The target is a sulfurtransferase TusA family protein from Thermoprotei.

Target sequence: MSSEKKRFTIDLEKEAVTCGGVVAAILTNLKRVKPGEELYVKAGEDQIKELNEILDLLNRHEIIKIITKYSDREYILMRLK

Starting nanobody binder, numbered sequentially along the chain: QVQLVESGGGLVQAGGSLRLSCTASGRTSSIKLIAWFRQAPGKERDRVSAIILMGGFTWYHDSVKGRFTISRDNAKNTVYLQMNSLKPEDTAVYYCAADTGDGPPTRDGYDYWGQGTQVTVSS

Backbone model:
């Protein structure tokens, strides 16, 4: 096994600009995260509503699970499917 | 406020192909996700595939991965399920379902359902 663990990380203040929005940034990164792997997400205050909407959709459909909620803007997620 | 109509089902021999269509009408801009389900007699309804309309994120049940492809045509408000290399165990009524966020939480997030289309795969 590798001696280094990699966790995918999204800084939404930077990546949403590059990816064309909060939803696009999350979905683009999620495509690279395998089931059972984790994704750290940090958002700006003006991104909270959009973040909540996409996380709720992904959680309702069991695409992800929220592992840790540090705040309304900062999460660890696990990909389930 | 949303209506879903499936089409494209029928009888096909094992190894054959079918394309199912799920056409939406009404408040279609509110739809966030479309999924295909199937239900064989005496079995629970299973989720086969889904697509998140914003961004086009897709996923597939392991039993159909590599054989089925979900896609969409926004101009026609239609989601397709291309089914290739069909097997007798794919025989079922296929339903499309939509998540708009308006339904009760106990429905696993699917507010609207089509009537279903029968797919029968003979050996």
């Amino acid at each position: 096994m590798s001696s280094e663990k990699k966790r995918f990380t999204i800084d939404l203040e930077k990546e949403a600009v590059t990816c064309g929005g909060v939803v696009a940034a999350i979905l683009t990164n999620l495509k690279r995260v395998k089931p059972g792997e984790e994704l750290y997400v940090k958002a700006g205050e003006d991104q909270i509503k959009e973040l909540n909407e996409i996380l709720d959709l992904l959680n309702r459909h069991e695409i992800i699970k929220i592992i840790t909620k540090y705040s309304d803007r900062e999460y660890i997620l696990m990909r389930l499917k | 406020q949303v209506q879903l109509v499936e089409s494209g089902g029928g009888l096909v021999q094992a190894g054959g192909s079918l394309r199912l269509s799920c056409t939406a009408s009404g408040r279609t801009s509110s739809i966030k996700l479309i999924a295909w389900f199937r239900q064989a007699p005496g079995k629970e309804r299973d989720r086969v595939s889904a697509i998140i309309l914003m961004g086009g994120f897709t996923w597939y049940h392991d039993s159909v991965k590599g054989r089925f492809t979900i896609s969409r045509d926004n101009a026609k408000n239609t989601v397709y399920l291309q089914m290739n290399s069909l097997k007798p165990e794919d025989t079922a009524v296929y339903y499309c379902a939509a998540d708009t966020g308006d339904g009760p939480p106990t429905r696993d997030g699917y507010d609207y359902w089509g009537q279903g289309t029968q797919v029968t795969v003979s050996s």

All structures and binding effects described here come from computation, and none has been measured.

## Variant 1: positions 56 and 57

Replacing G with D at position 56 and F with W at position 57, both in the binder's CDR2, is predicted to strengthen binding. G56 has no lasting contact, whereas D56 forms a salt bridge and a backbone hydrogen bond with target K31. W57 offers a larger ring to the residues that F57 already meets: target L27, L30, K31 and I63. Charge pairing and greater burial may both help, though their shares cannot be separated here. This variant becomes the working design.

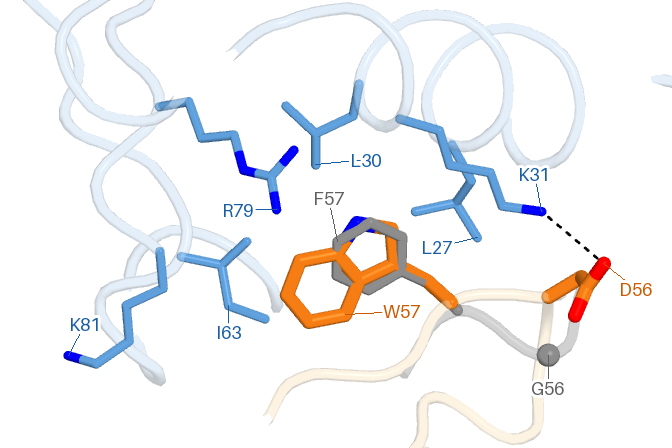
G to D at position 56 and F to W at position 57, with old side chains in gray, new ones in orange, and target L27, L30, K31, I63, R79 and K81 in blue. Here and below, any dashes link polar atoms that lie close in one sampled model; the description keeps to bonds found in a majority of the models.

## Variant 2: positions 56 and 106

With D to Y at position 56 and T to E at position 106 in CDR3, the binder ranks about level with the working design. Y56 retains the backbone hydrogen bond to target K31 but gives up the salt bridge, and neither residue at 106 engages the target steadily. Binder framework residue R47 also loses its hydrogen bond to the backbone of target H61. The contacts do not explain why these losses go unpenalized. Neither replacement is kept.

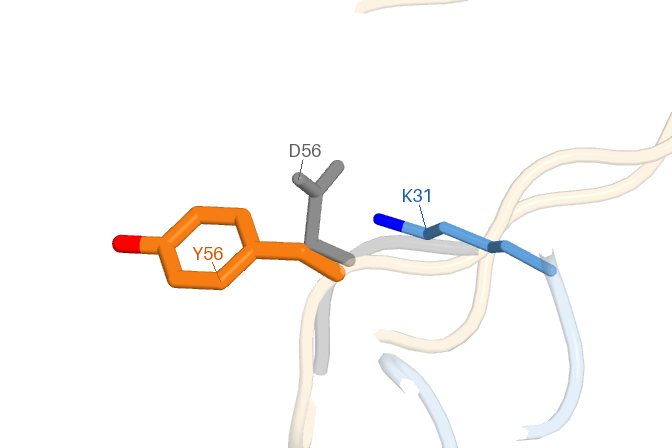
D to Y at position 56, shown with target K31.

## Variant 3: positions 101 and 108

Two CDR3 replacements, G to W at position 101 and D to S at position 108, are expected to reduce affinity sharply. G101 only grazes target R60, while W101 rests against target E53, and binder L33 gains contact with target L57. Position 108 stays at the fringe of target R60 and H61. Added contact is evidently no guarantee of improvement. Losing a flexible glycine or a negative charge near R60 could be responsible, and both replacements are dropped.

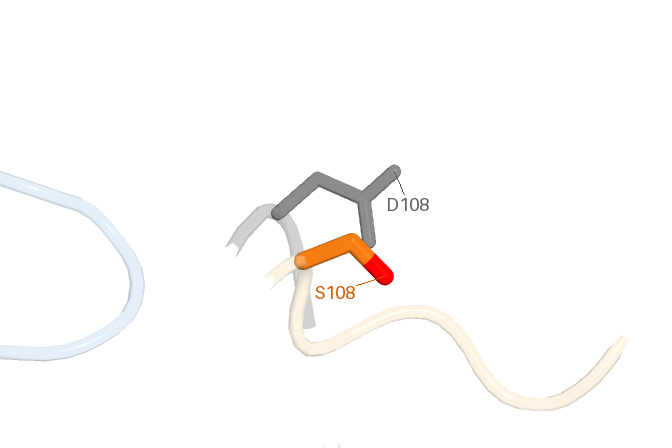
D to S at position 108, with no target residue near enough to be drawn.

## Variant 4: positions 56 and 109

The predicted effect of D to Y at position 56 with G to Y at position 109 is roughly neutral. In CDR3, Y109 lies against target R60, which the glycine only brushes. Meanwhile, the salt bridge to target K31 disappears, as does the hydrogen bond from binder R47 to target H61. The new contact may offset the losses, but the working design stays as it is.

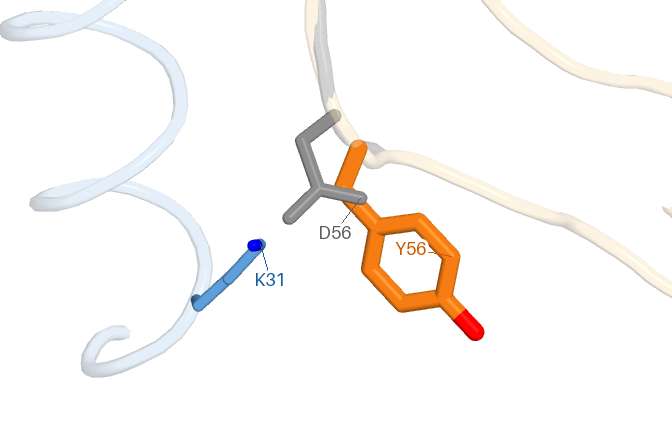
D to Y at position 56, beside target K31.

## Variant 5: position 55

G to K at position 55 in CDR2 underperforms in silico. The lysine reaches target A24 and L27, where the glycine makes only slight contact with L27, and binder K32 no longer sits near the like charge of target R60. Both changes look harmless, so the cost may lie in bringing a charge to a nonpolar surface or in restricting a backbone that needs glycine. G55 is retained.

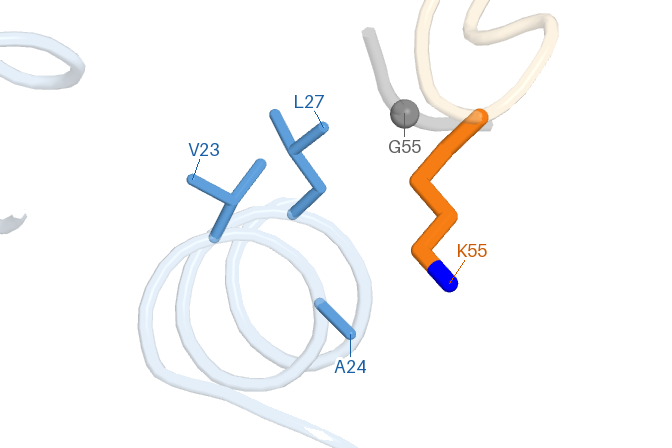
G to K at position 55, with target V23, A24 and L27.

## Variant 6: positions 108 and 109

Combining D to T at position 108 with G to L at position 109 leaves the ranking essentially unchanged. L109 settles against target R60, while T108 skims R60 and no longer reaches target H61. Binder K32 loses its unfavorable proximity to R60, and binder R47 loses its hydrogen bond to H61. Filling the space beside R60 again brings no net gain, and the pair is set aside.

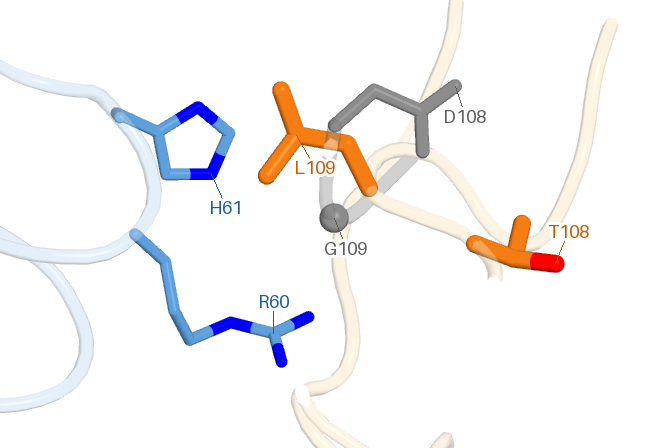
D to T at position 108 and G to L at position 109, with target R60 and H61.

## Variant 7: position 110

Y to F at position 110 in CDR3 ranks better. Removing the hydroxyl eliminates a hydrogen bond to target H61, but the ring remains against that histidine. The bond from binder R47 to the H61 backbone is lost too. Ring contact appears to be what matters, perhaps because a partly buried hydroxyl does not repay the cost of leaving water. F110 joins the working design.

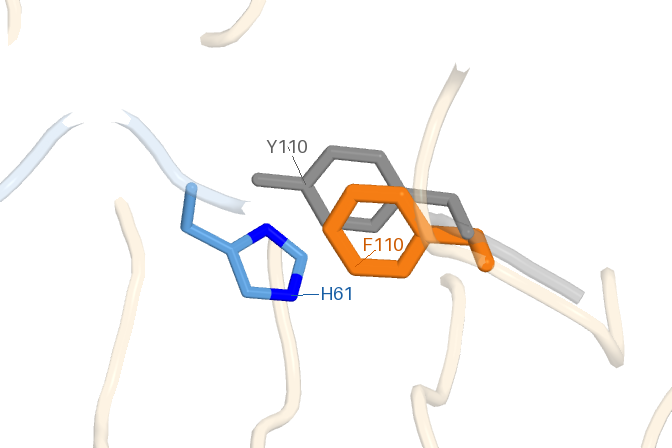
Y to F at position 110, next to target H61.

## Variant 8: positions 52 and 54

Changing I to R at position 52 and M to E at position 54 is predicted to weaken binding severely. In the working design, these CDR2 residues cover nonpolar side chains on the target's helices, with I52 on L27 and L57, and M54 on V23. The variant cannot be placed reliably on the target, so its contacts are unknown. Burying charges on this greasy surface is a likely cause, although either replacement could dominate. Both are discarded.

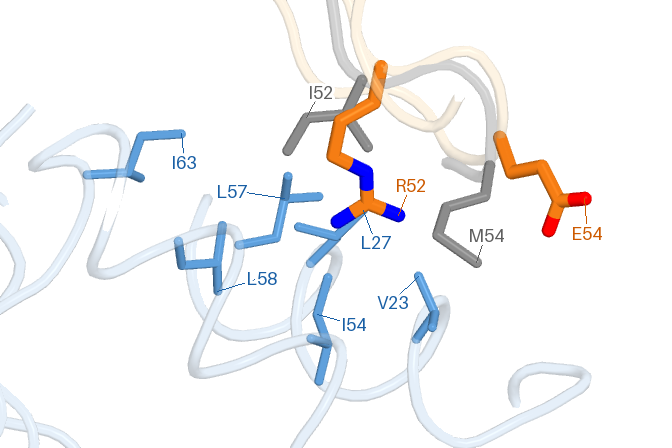
I to R at position 52 and M to E at position 54, overlaid on the earlier design's pose, with target V23, L27, I54, L57, L58 and I63.

## Variant 9: positions 57 and 99

A variant carrying W to I at position 57 and D to E at position 99 ranks far worse. In the working design, W57 spans target L27, L30, K31, I63 and R79. D99, in CDR3, forms a salt bridge with target R60 and both touches and hydrogen-bonds to target H61. No trustworthy binding geometry emerges after the change. Isoleucine may cover too little surface, or the longer glutamate may misplace its charge. W57 and D99 remain.

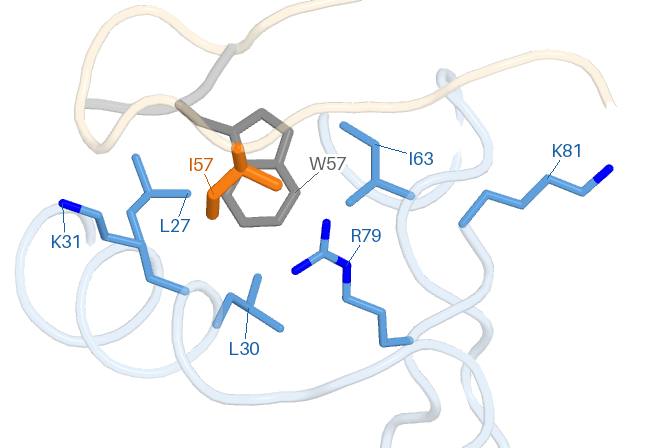
W to I at position 57, with target L27, L30, K31, I63, R79 and K81.

## Variant 10: positions 54 and 109

M to Y at position 54, together with G to S at position 109, is expected to enhance affinity. Whereas M54 engages only target V23, the tyrosine extends to target I54 and L57 as well, plausibly covering more of the hydrophobic patch. S109 adds a hydrogen bond to the backbone of target R60, where the glycine offers just a glancing contact with target H61. Either could contribute, and both are carried forward.

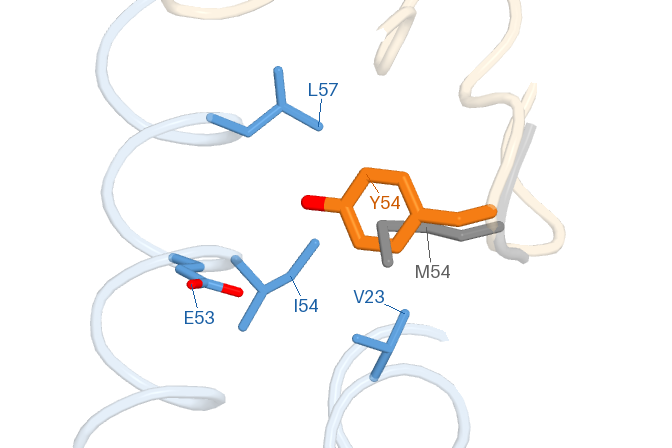
M to Y at position 54, with target V23, E53, I54 and L57.

## Variant 11: positions 52 and 56

The predicted effect of I to L at position 52 with D to G at position 56 is strongly negative. L52 still meets target L27 and L57, but G56 loses both the salt bridge and the backbone hydrogen bond to target K31. Binder Y54 also parts from target I54 and L57. This suggests that the CDR2 residues position one another, though the disturbance cannot be traced to one replacement. Neither is adopted.

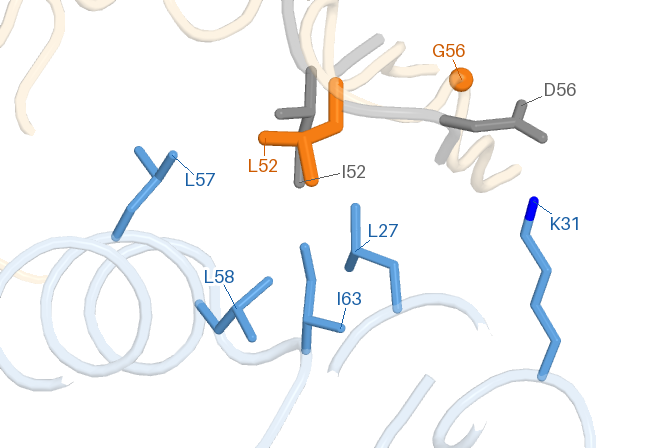
I to L at position 52 and D to G at position 56, with target L27, K31, L57, L58 and I63.

## Variant 12: positions 52 and 108

With I to M at position 52 and D to S at position 108, the binder underperforms by a wide margin in silico. M52 keeps target L27 and L57 and adds L58, while position 108 loses its faint contact with target H61. These changes hardly account for so large a drop. The branched shape of isoleucine may matter, but S108 also appears in variant 3 and is equally suspect. The working design is unchanged.

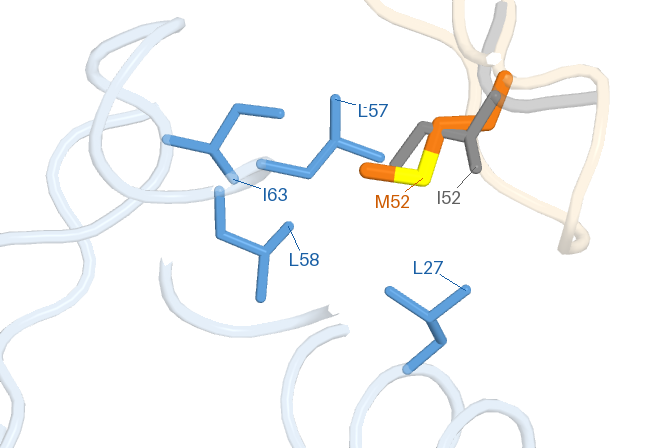
I to M at position 52, with target L27, L57, L58 and I63.

## Variant 13: position 109

S to A at position 109 makes no appreciable difference to predicted binding. Alanine cannot form the serine's hydrogen bond to the backbone of target R60 and only brushes that residue. The bond therefore seems dispensable, which points to binder Y54 as the likelier source of the gain in variant 10. S109 stays.

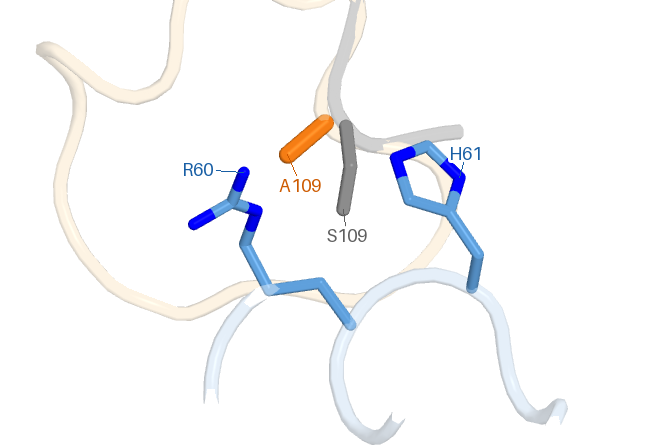
S to A at position 109, with target R60 and H61.

## Variant 14: position 110

Replacing F with D at position 110 is predicted to weaken binding. The short, charged aspartate scarcely reaches target H61, against which the phenyl ring lies, and the easing of like-charge proximity between binder K32 and target R60 does not compensate. Together with variant 7, this suggests that H61 is better served here by a nonpolar ring than by a polar partner. F110 is kept.

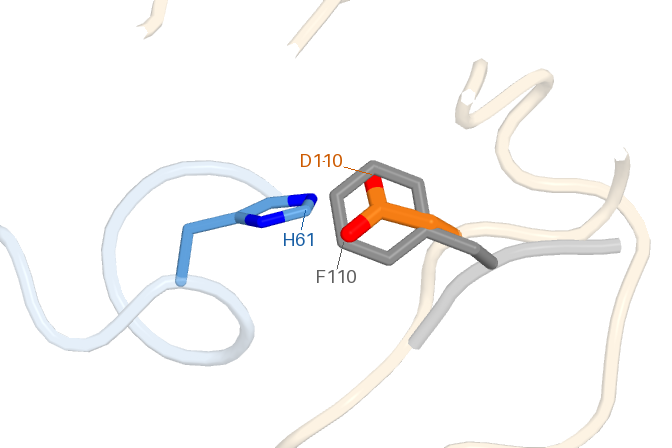
F to D at position 110, beside target H61.

## Variant 15: position 56

On its own, D to Y at position 56 ranks worse. The backbone hydrogen bond to target K31 survives while the salt bridge goes, suggesting that the negative charge is useful. Variants 2 and 4 include the same replacement without a net penalty, so their second replacements or the earlier working design may mask its cost. D56 is retained.

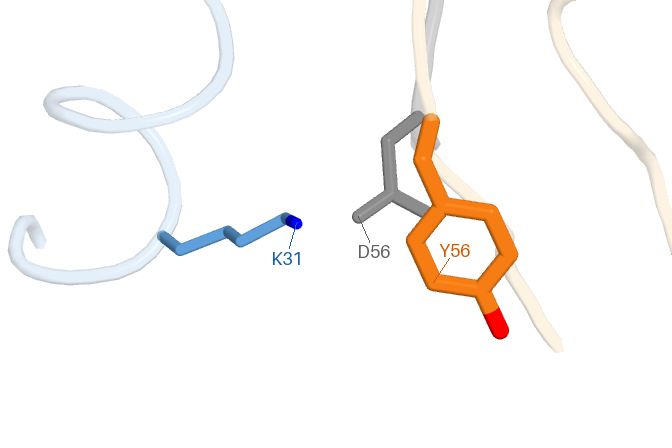
D to Y at position 56, with target K31.

## Variant 16: positions 56 and 57

D to G at position 56 with W to N at position 57 is expected to reduce affinity greatly. The pair removes both the charge partner of target K31 and the broad ring over target L27, L30 and I63, and the resulting complex is too uncertain to assign contacts. A small, polar asparagine is probably a poor cover for that patch, though its effect is not isolated. Both replacements are rejected.

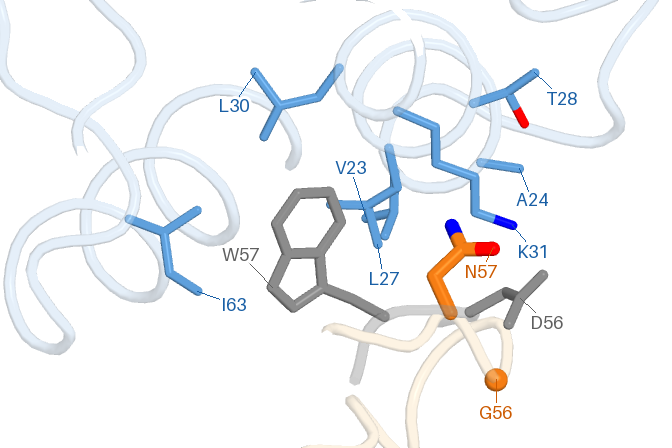
D to G at position 56 and W to N at position 57, with target V23, A24, L27, T28, L30, K31 and I63.

## Variant 17: position 54

Y to N at position 54 underperforms in silico. Asparagine makes only marginal contact with target V23 and L57 and loses target I54, all of which the tyrosine covers. Binder K32 is no longer close to target R60, but that relief is insufficient. The result supports a need for a large, mostly nonpolar side chain here, and Y54 stays.

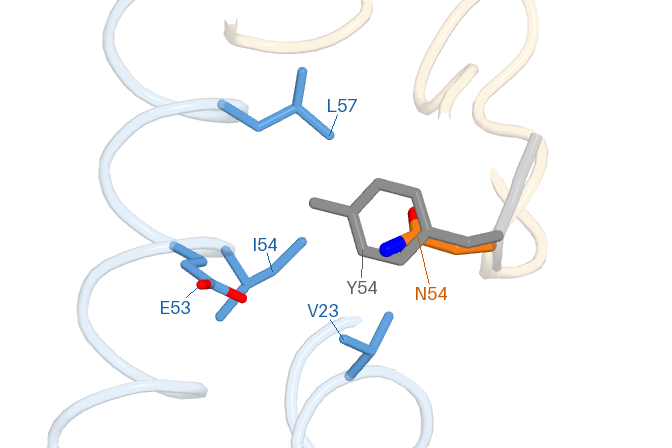
Y to N at position 54, with target V23, E53, I54 and L57.

## The resulting design

Variant 10 is the best design overall. It carries Y54, D56, W57, S109 and F110, ranks far better than the starting nanobody, and has a confidently predicted interface.

Final sequence: QVQLVESGGGLVQAGGSLRLSCTASGRTSSIKLIAWFRQAPGKERDRVSAIILYGDWTWYHDSVKGRFTISRDNAKNTVYLQMNSLKPEDTAVYYCAADTGDGPPTRDSFDYWGQGTQVTVSS

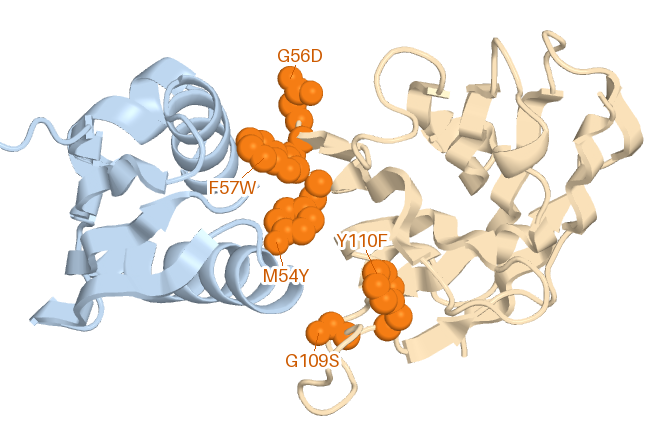
The whole final complex, with the target in pale blue, the binder in pale orange, and side chains that differ from the start as orange spheres.

## What the predictions favor

The predictions favor a CDR2 that covers the target's nonpolar helical surface: aromatic Y54 over target V23, I54 and L57, branched I52 over target L27 and L57, and broad W57 over target L27, L30 and I63. At the edge of this patch, acidic binder D56 complements target K31.

Around target R60 and H61, they favor a nonpolar ring at binder position 110, alongside the retained D99, whose charge pairs with R60. Binder position 109 appears tolerant, and its hydrogen bond optional. Binder K32, L33, R47 and W59 complete the interface but are never varied.

The replacements to avoid are lysine at binder position 55 and small polar residues at 54 or 110. Changes at 52, 99 and 101, smaller residues at 57, glycine at 56 and serine at 108 also warrant caution, although each fares poorly only in paired replacements. Throughout, matching the shape and chemistry of the target surface appears to count for more than simply adding contacts.